The target was the DUF2147 domain-containing protein from Microvirga.

Target sequence: MKSLPLAAFGLSLLMGVAYAQALDPSGTYLSESGETRVRIAKCGQVYCGTIISTQGDARDVNNPDANLRGRSLVGVQMISNIEPSGNGFTGQLYNYKDGKTYTGKMSFAGKSMQLSGCVLGGLICRSQTWAKLN

Starting nanobody, numbered sequentially: QVQLVESGGALVQPGGSLRLSCAASGFTFSLTAMRWYRQAPGKEREWVAGINGVDSATKYEDSVKGRFTISRDDARNTVYLQMNSLKPEDTAVYYCAKPVDTLFGPPKYYWGQGTQVTVSS

Structure prediction before any mutation:
Amino acid sequence: MKSLPLAAFGLSLLMGVAYAQALDPSGTYLSESGETRVRIAKCGQVYCGTIISTQGDARDVNNPDANLRGRSLVGVQMISNIEPSGNGFTGQLYNYKDGKTYTGKMSFAGKSMQLSGCVLGGLICRSQTWAKLN
Amino acid sequence: QVQLVESGGALVQPGGSLRLSCAASGFTFSLTAMRWYRQAPGKEREWVAGINGVDSATKYEDSVKGRFTISRDDARNTVYLQMNSLKPEDTAVYYCAKPVDTLFGPPKYYWGQGTQVTVSS
């Protein structure tokens, strides 16, 4: 009676490849100026970026909705609907400094995030490099 | 209250070296990206190099890559620009810059007074 061992070792490699992970954008990020911190975390089925600190005790004074202008910037969602797009992420980017919402583009490399605010459907963009603090 | 004071500019021969310093105060330096710009006579101010706060990652304008090195000393609130293999086209006033947080509006900076670098025979 000869029993041959089952050749199951090839399946282990394929299962490892099948579990390749998507980039997790979660973290705390600091603006280039050192003035604004944003926490990116899961919110429902997407990610959201919430202001957790600003320079001074700043209020949302440039908000287009006059009823919101008295609110603290801490807790304001600066980036909404962060979801994968191509080699990075997209979202809606509220700039509390001018009260405008931009198309947000994000890419992540090492301990940094390239954060772009775009207008005209993404044709005109300005970018900043934000440091990941944790 | 933000202050930036550049120093170290001099007259040097082509191929020479200089080290510029920028002493900073009035903000949390270790968390703040810092930049060097330069302005030659009759030209617009142009970006030269940048260094991030926190991770200290660096970027350079193509014409200075391999010749210039930006660095920082967070304990002394100072950013440096080491300039090697200097060329006559590097002649300019060099400025240290701290970004203002405009996020995605037009860029705005605090500037120092500048330091003159002259490369001539």
């Amino acid at each position: 009676m000869k029993s041959l061992p089952l050749a199951a070792f090839g399946l282990s490699l394929l299962m490892g490849v099948a579990y390749a992970q998507a980039l997790d954008p979660s973290g705390t990020y600091l603006s280039e100026s050192g003035e604004t911190r944003v926490r990116i975390a899961k919110c429902g089925q997407v990610y959201c970026g919430t202001i957790i600190s600003t320079q001074g005790d700043a209020r949302d004074v440039n908000n287009p909705d006059a009823n919101l202008r008295g609110r603290s910037l801490v807790g304001v969602q600066m980036i909404s609907n962060i979801e994968p797009s191509g080699n990075g992420f997209t979202g809606q980017l509220y700039n509390y400094k001018d009260g405008k919402t931009y198309t947000g583009k994000m890419s992540f490399a090492g301990k940094s995030m390239q954060l772009s605010g775009c207008v005209l459907g993404g044709l005109i963009c300005r970018s900043q490099t934000w440091a990941k603090l944790n | 209250q933000v202050q930036l004071v550049e120093s170290g500019g001099a007259l040097v021969q082509p191929g020479g070296s200089l080290r510029l310093s920028c002493a900073a105060s009035g903000f949390t330096f270790s968390l703040t990206a810092m930049r060097w710009y330069r302005q030659a006579p009759g030209k617009e101010r142009e970006w030269v190099a940048g260094i991030n706060g926190v991770d200290s990652a660096t970027k350079y304008e193509d014409s200075v890559k391999g010749r210039f090195t930006i660095s920082r000393d967070d304990a002394r609130n100072t950013v440096y620009l080491q300039m090697n293999s200097l060329k006559p086209e590097d002649t300019a006033v060099y400025y240290c810059a701290k970004p203002v947080d405009t996020l995605f509006g037009p860029p705005k900076y605090y500037w120092g007074q500048g330091t003159q670098v002259t490369v001539s025979s």

All structures and effects described here were computed predictions, and no binding was measured.

The first variant carried D101N in the binder's CDR3, where D101 hydrogen-bonded to target S31, S33 and T36 and lay near the like-charged E35. The D101N form was predicted to grip the target about as tightly, so the starting sequence remained the working design. N101 bonded to target E35 and T36 but not to the serines, and binder K98 lost its salt bridge to target E35. Relief of repulsion may have offset these losses.

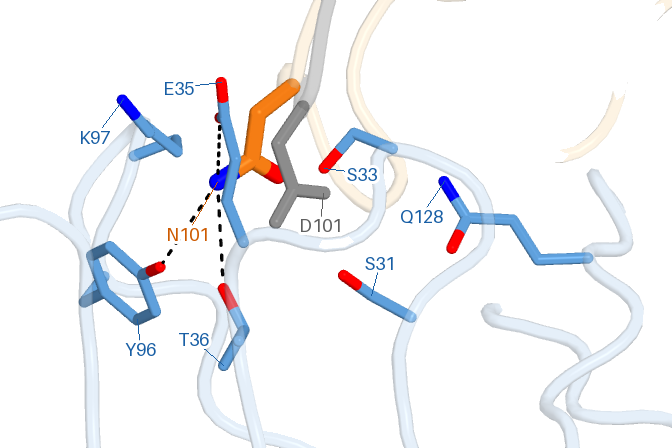
D101N near target S31, S33, E35 and T36, with the old side chain gray, the new one orange and target residues blue. Here and below, any dashes link polar atoms that lie close in one sampled model; the text counts only contacts that most of the models share.

The next swap, D101E, lengthened the same aspartate beside the target's S31–T36 loop. In its presence, predicted binding appeared greatly enhanced, and the swap was kept. E101 retained the bonds to target S31, S33 and T36 and rested against K97, while binder L103 gained contact with target M78. The extra reach probably let the carboxylate meet these hydroxyls with CDR3 better seated.

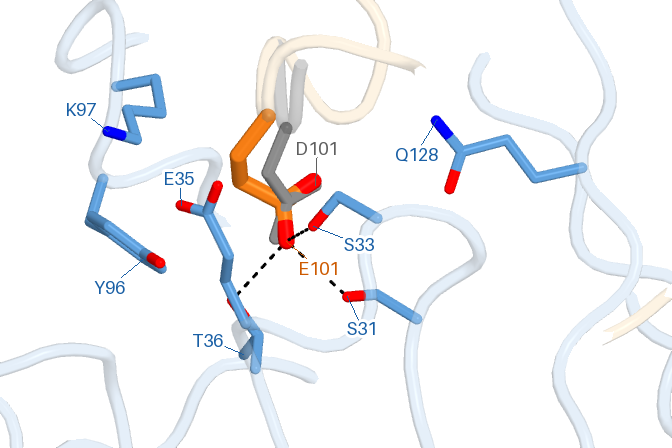
D101E with target S31, S33, T36 and K97.

T32I in CDR1 was paired with V54Y in CDR2. Binder T32 had bonded to the backbone of target S33, and V54 had touched target A131 and L133. Versus the working design, this variant was predicted to be the stronger binder, and both swaps were carried forward. I32 lay against target G34 and E35, and Y54 additionally reached target L30. Binder T28 gained a backbone bond to target Q55, binder A33 shifted its backbone bond from target E32 to S33, and binder R35 lost its salt bridge to target E32. The larger side chains may have buried more surface, but neither was tested alone.

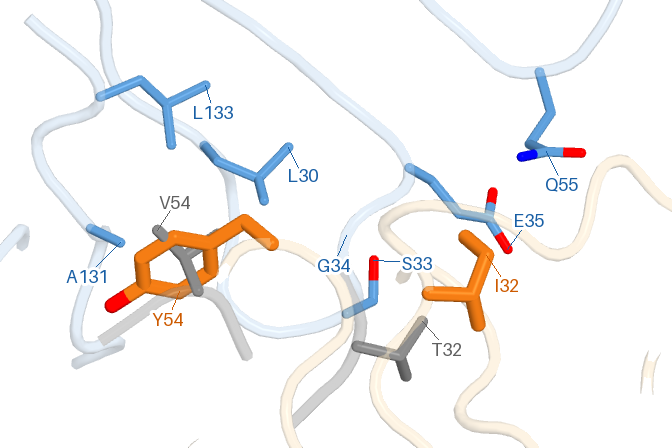
T32I and V54Y with target L30, G34, E35, A131 and L133.

K98N and L103F followed. Binder K98 had paired with target E35, while L103 nestled among target M78, N95, Y96, K97 and W130 and made a backbone bond to Q128. This form was computed to grip far less tightly and was dropped. No reliable arrangement of the complex emerged, so a lost charge pair and crowding by the ring were only possible explanations.

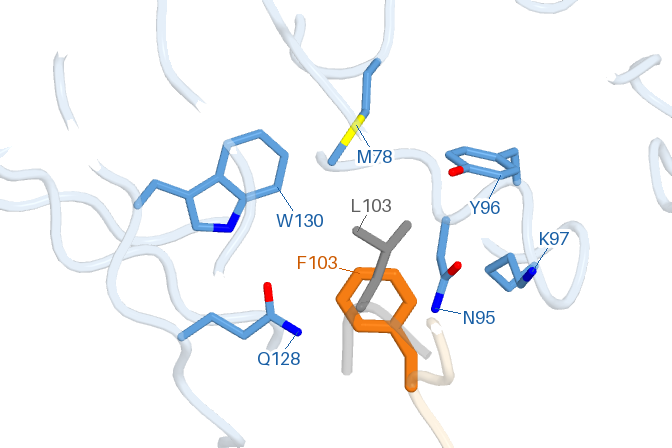
L103F laid onto the earlier design's pose, near target M78, N95, Y96 and W130.

I32Q and L103V altered the binder's contacts with target G34 and E35 and with the M78–W130 pocket, respectively. With both present, modelled binding appeared sharply diminished, and neither was kept. Q32 touched only target G34, while V103 met target L93, N95 and Y102 and no longer reached M78 or W130. Valine may have been too short for the pocket, although the glutamine could also have contributed.

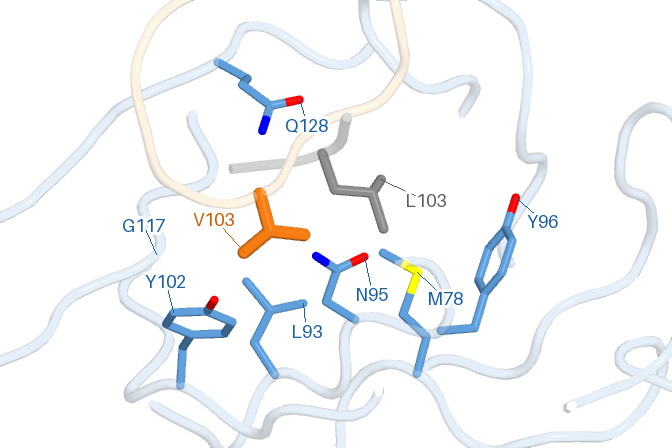
L103V with target M78, L93, N95 and Y102.

E101Q and L103N put amides in place of the binder glutamate bonded to target S31, S33 and T36 and the leucine in the pocket. Against the working design, this variant was expected to be a much weaker binder and was set aside. It could not be placed on the target with confidence. Removing the charge and burying a polar group were both plausible costs.

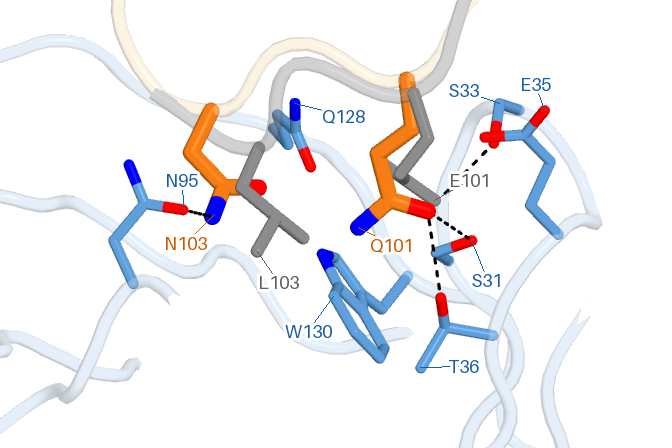
E101Q and L103N with target S31, S33, T36, N95 and W130.

L103N was then combined with I32N, replacing the binder's aliphatic contacts with the target pocket and with target G34 and E35. The double-asparagine form was predicted to hold the target far less tightly and was discarded. Its position was uncertain, but the result was consistent with a need for nonpolar packing at one or both sites.

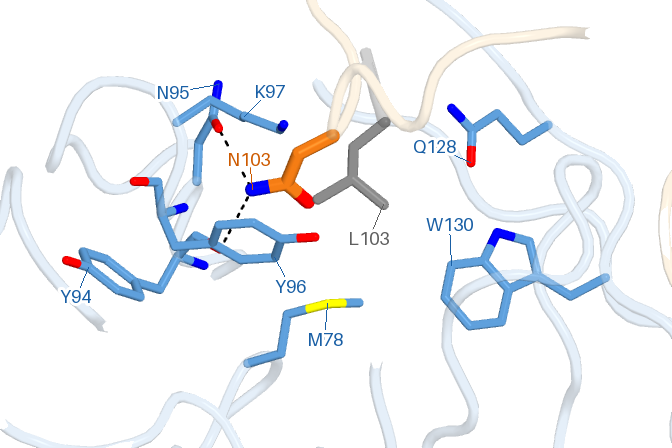
L103N with target M78, N95, Y96 and W130.

E101K reversed the binder's charge beside target S31, S33 and T36, while L103I reshaped the side chain facing target M78 and W130. In the presence of these swaps, computed binding appeared greatly diminished, and the working design stood. No dependable contacts could be assigned. Lysine cannot accept hydrogen bonds from hydroxyls as glutamate does, which may have mattered, but this variant did not separate the swaps.

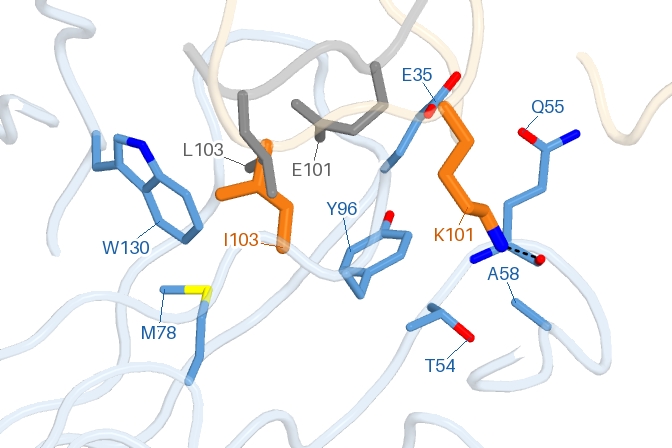
E101K and L103I with target E35, M78, Y96 and W130.

T102F and F104M came next. Binder T102 had only grazed target N95 and K97, whereas F104 lay across the target strand residues L93, L115, S116, G117 and R126. Compared with the working design, the variant was predicted to be a far weaker binder and was not retained. Its binding mode was unresolved; loss of the flat ring at 104 or added bulk at 102 could have been responsible.

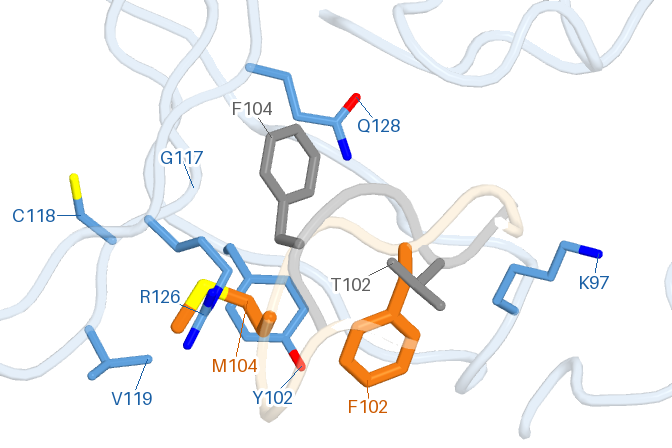
T102F and F104M with target K97, Y102, G117 and R126.

F104D placed a charge on that same strand patch, and G105W enlarged a binder glycine that had brushed target R126. This form was modelled as gripping much less tightly and was also dropped. With no trustworthy structure, the cause remained open, though a buried carboxylate or a large ring in a tight turn would probably be costly.

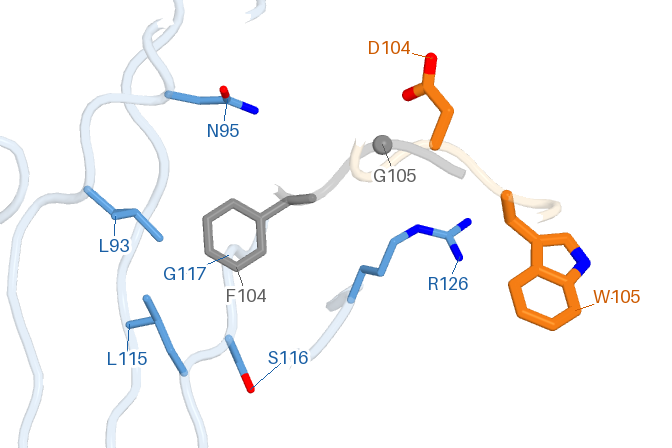
F104D and G105W laid onto the earlier design's pose, near target L93, L115, G117 and R126.

V100I enlarged a CDR3 residue in marginal contact with target S33 and E35. With this swap, predicted binding appeared enhanced, and it joined the working design. I100 itself only skimmed target E35, while binder I32 gained contact with target Q55. The direct contacts did not explain the gain, which may have reflected support of the loop's shape.

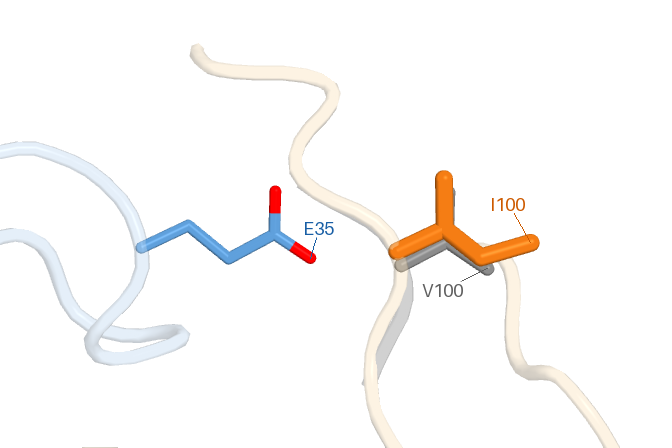
V100I beside target E35.

L103I was next paired with K108Y. Binder L103 had occupied the target's M78–W130 pocket, and K108 had no persistent target contact. Versus the working design, this variant was computed to be the stronger binder, and both swaps were adopted. I103 stayed in the pocket, traded contact with target K97 for T36 and made a backbone bond to W130. Binder T102 and G105 gained hydrogen bonds to target Q128 and S127, respectively, while Y108 made no lasting contact. Isoleucine may have seated the loop better, although an indirect effect of Y108 could not be excluded. The result also pointed to E101K as the likelier cause of the earlier loss with L103I.

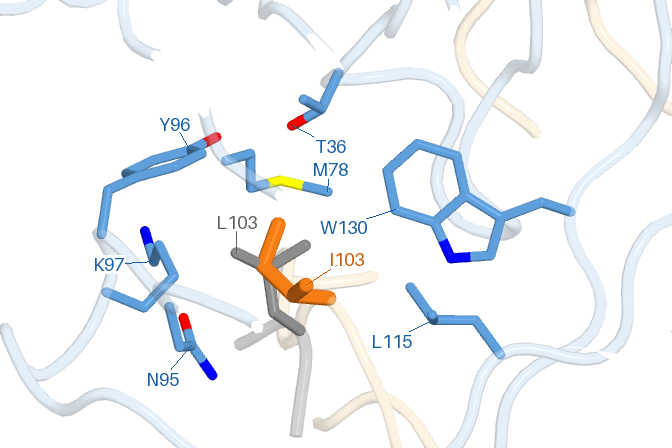
L103I with target T36, M78, N95, Y96 and W130.

E101Q was then made alone, neutralizing the binder glutamate that bonded to target S31, S33 and T36 and touched E35 and K97. The E101Q form was predicted to grip far less tightly, so glutamate stayed. Q101 kept those bonds and added one to target Y96, but lost contact with K97. Binder T102 also lost its backbone bond to target N95, and I103 its contact with target T36. The contacts only partly explained so large a drop. Since D101N had changed little, the charge may have helped only on the longer side chain, perhaps by attracting target K97.

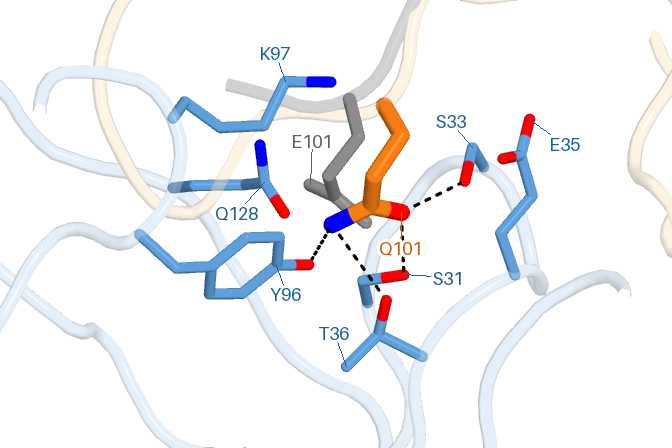
E101Q with target S31, S33, T36, Y96 and K97.

P99N replaced a CDR3 proline that rested against target S33. In its presence, modelled binding appeared diminished, and proline was retained. N99 still touched target S33, while binder F104 exchanged contact with target S116 for S127. Proline's rigidity, more than its contact, probably helped to hold the loop in place.

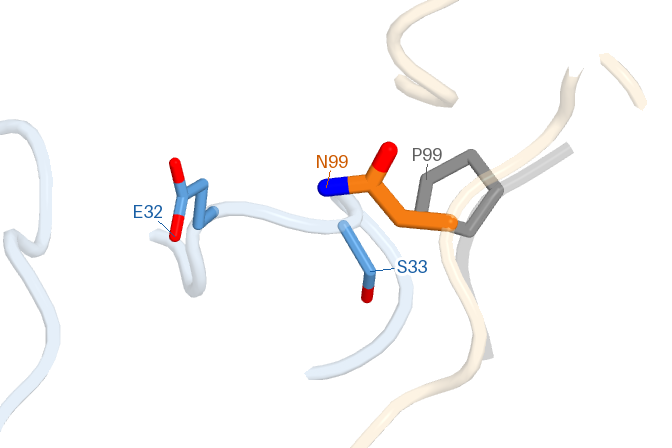
P99N with target E32 and S33.

R35P was combined with I100L. Binder R35 had by then regained its salt bridge to target E32, and I100 lightly touched target S33 and E35. Relative to the working design, the variant was expected to be the weaker binder and was not kept. P35 had no stable target contact, and L100 remained as peripheral as isoleucine. The lost salt bridge or backbone strain from proline was a plausible cause, though the leucine may have contributed.

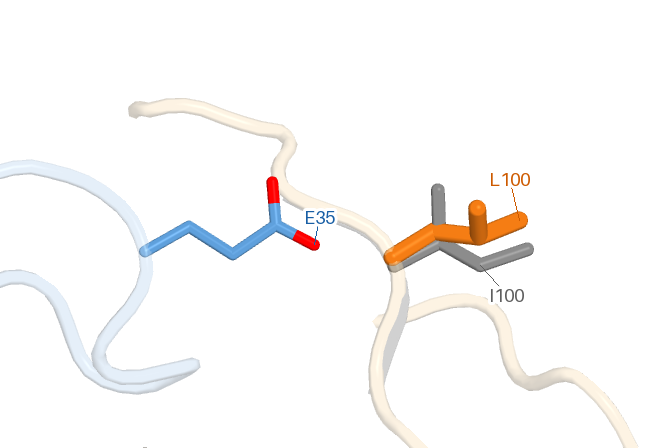
I100L beside target E35.

The best design overall carried T32I, V54Y, V100I, D101E, L103I and K108Y. It was predicted to bind far more strongly than the starting nanobody, through a confidently modelled interface.

Final sequence: QVQLVESGGALVQPGGSLRLSCAASGFTFSLIAMRWYRQAPGKEREWVAGINGYDSATKYEDSVKGRFTISRDDARNTVYLQMNSLKPEDTAVYYCAKPIETIFGPPYYYWGQGTQVTVSS

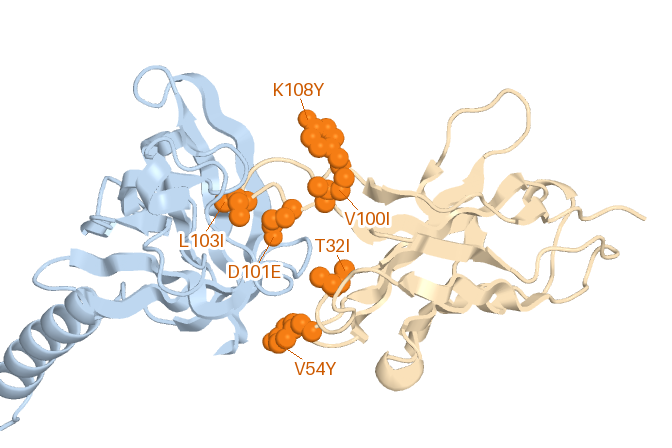
The final complex, with the target pale blue, the binder pale orange and side chains that differ from the start as orange spheres.

The predictions favored an interface carried by CDR3. Its core was glutamate at binder position 101 for target S31, S33 and T36, isoleucine or leucine at 103 for the target's M78–W130 pocket, and phenylalanine at 104 over the target strands around L93 and G117. Proline at 99 and isoleucine at 100 appeared to support this loop. Around it, the favored design had hydrophobic bulk at binder positions 32 and 54, with binder R35 and K98 paired to target E32 and E35.

The clearest things to avoid were shortening or neutralizing binder E101 and exchanging P99 for asparagine. On the less certain evidence of paired swaps, the predictions also disfavored lysine at 101, amides at 32, small, polar or aromatic residues at 103, loss of the ring at 104, large rings at 102 or 105, and removal of either salt bridge.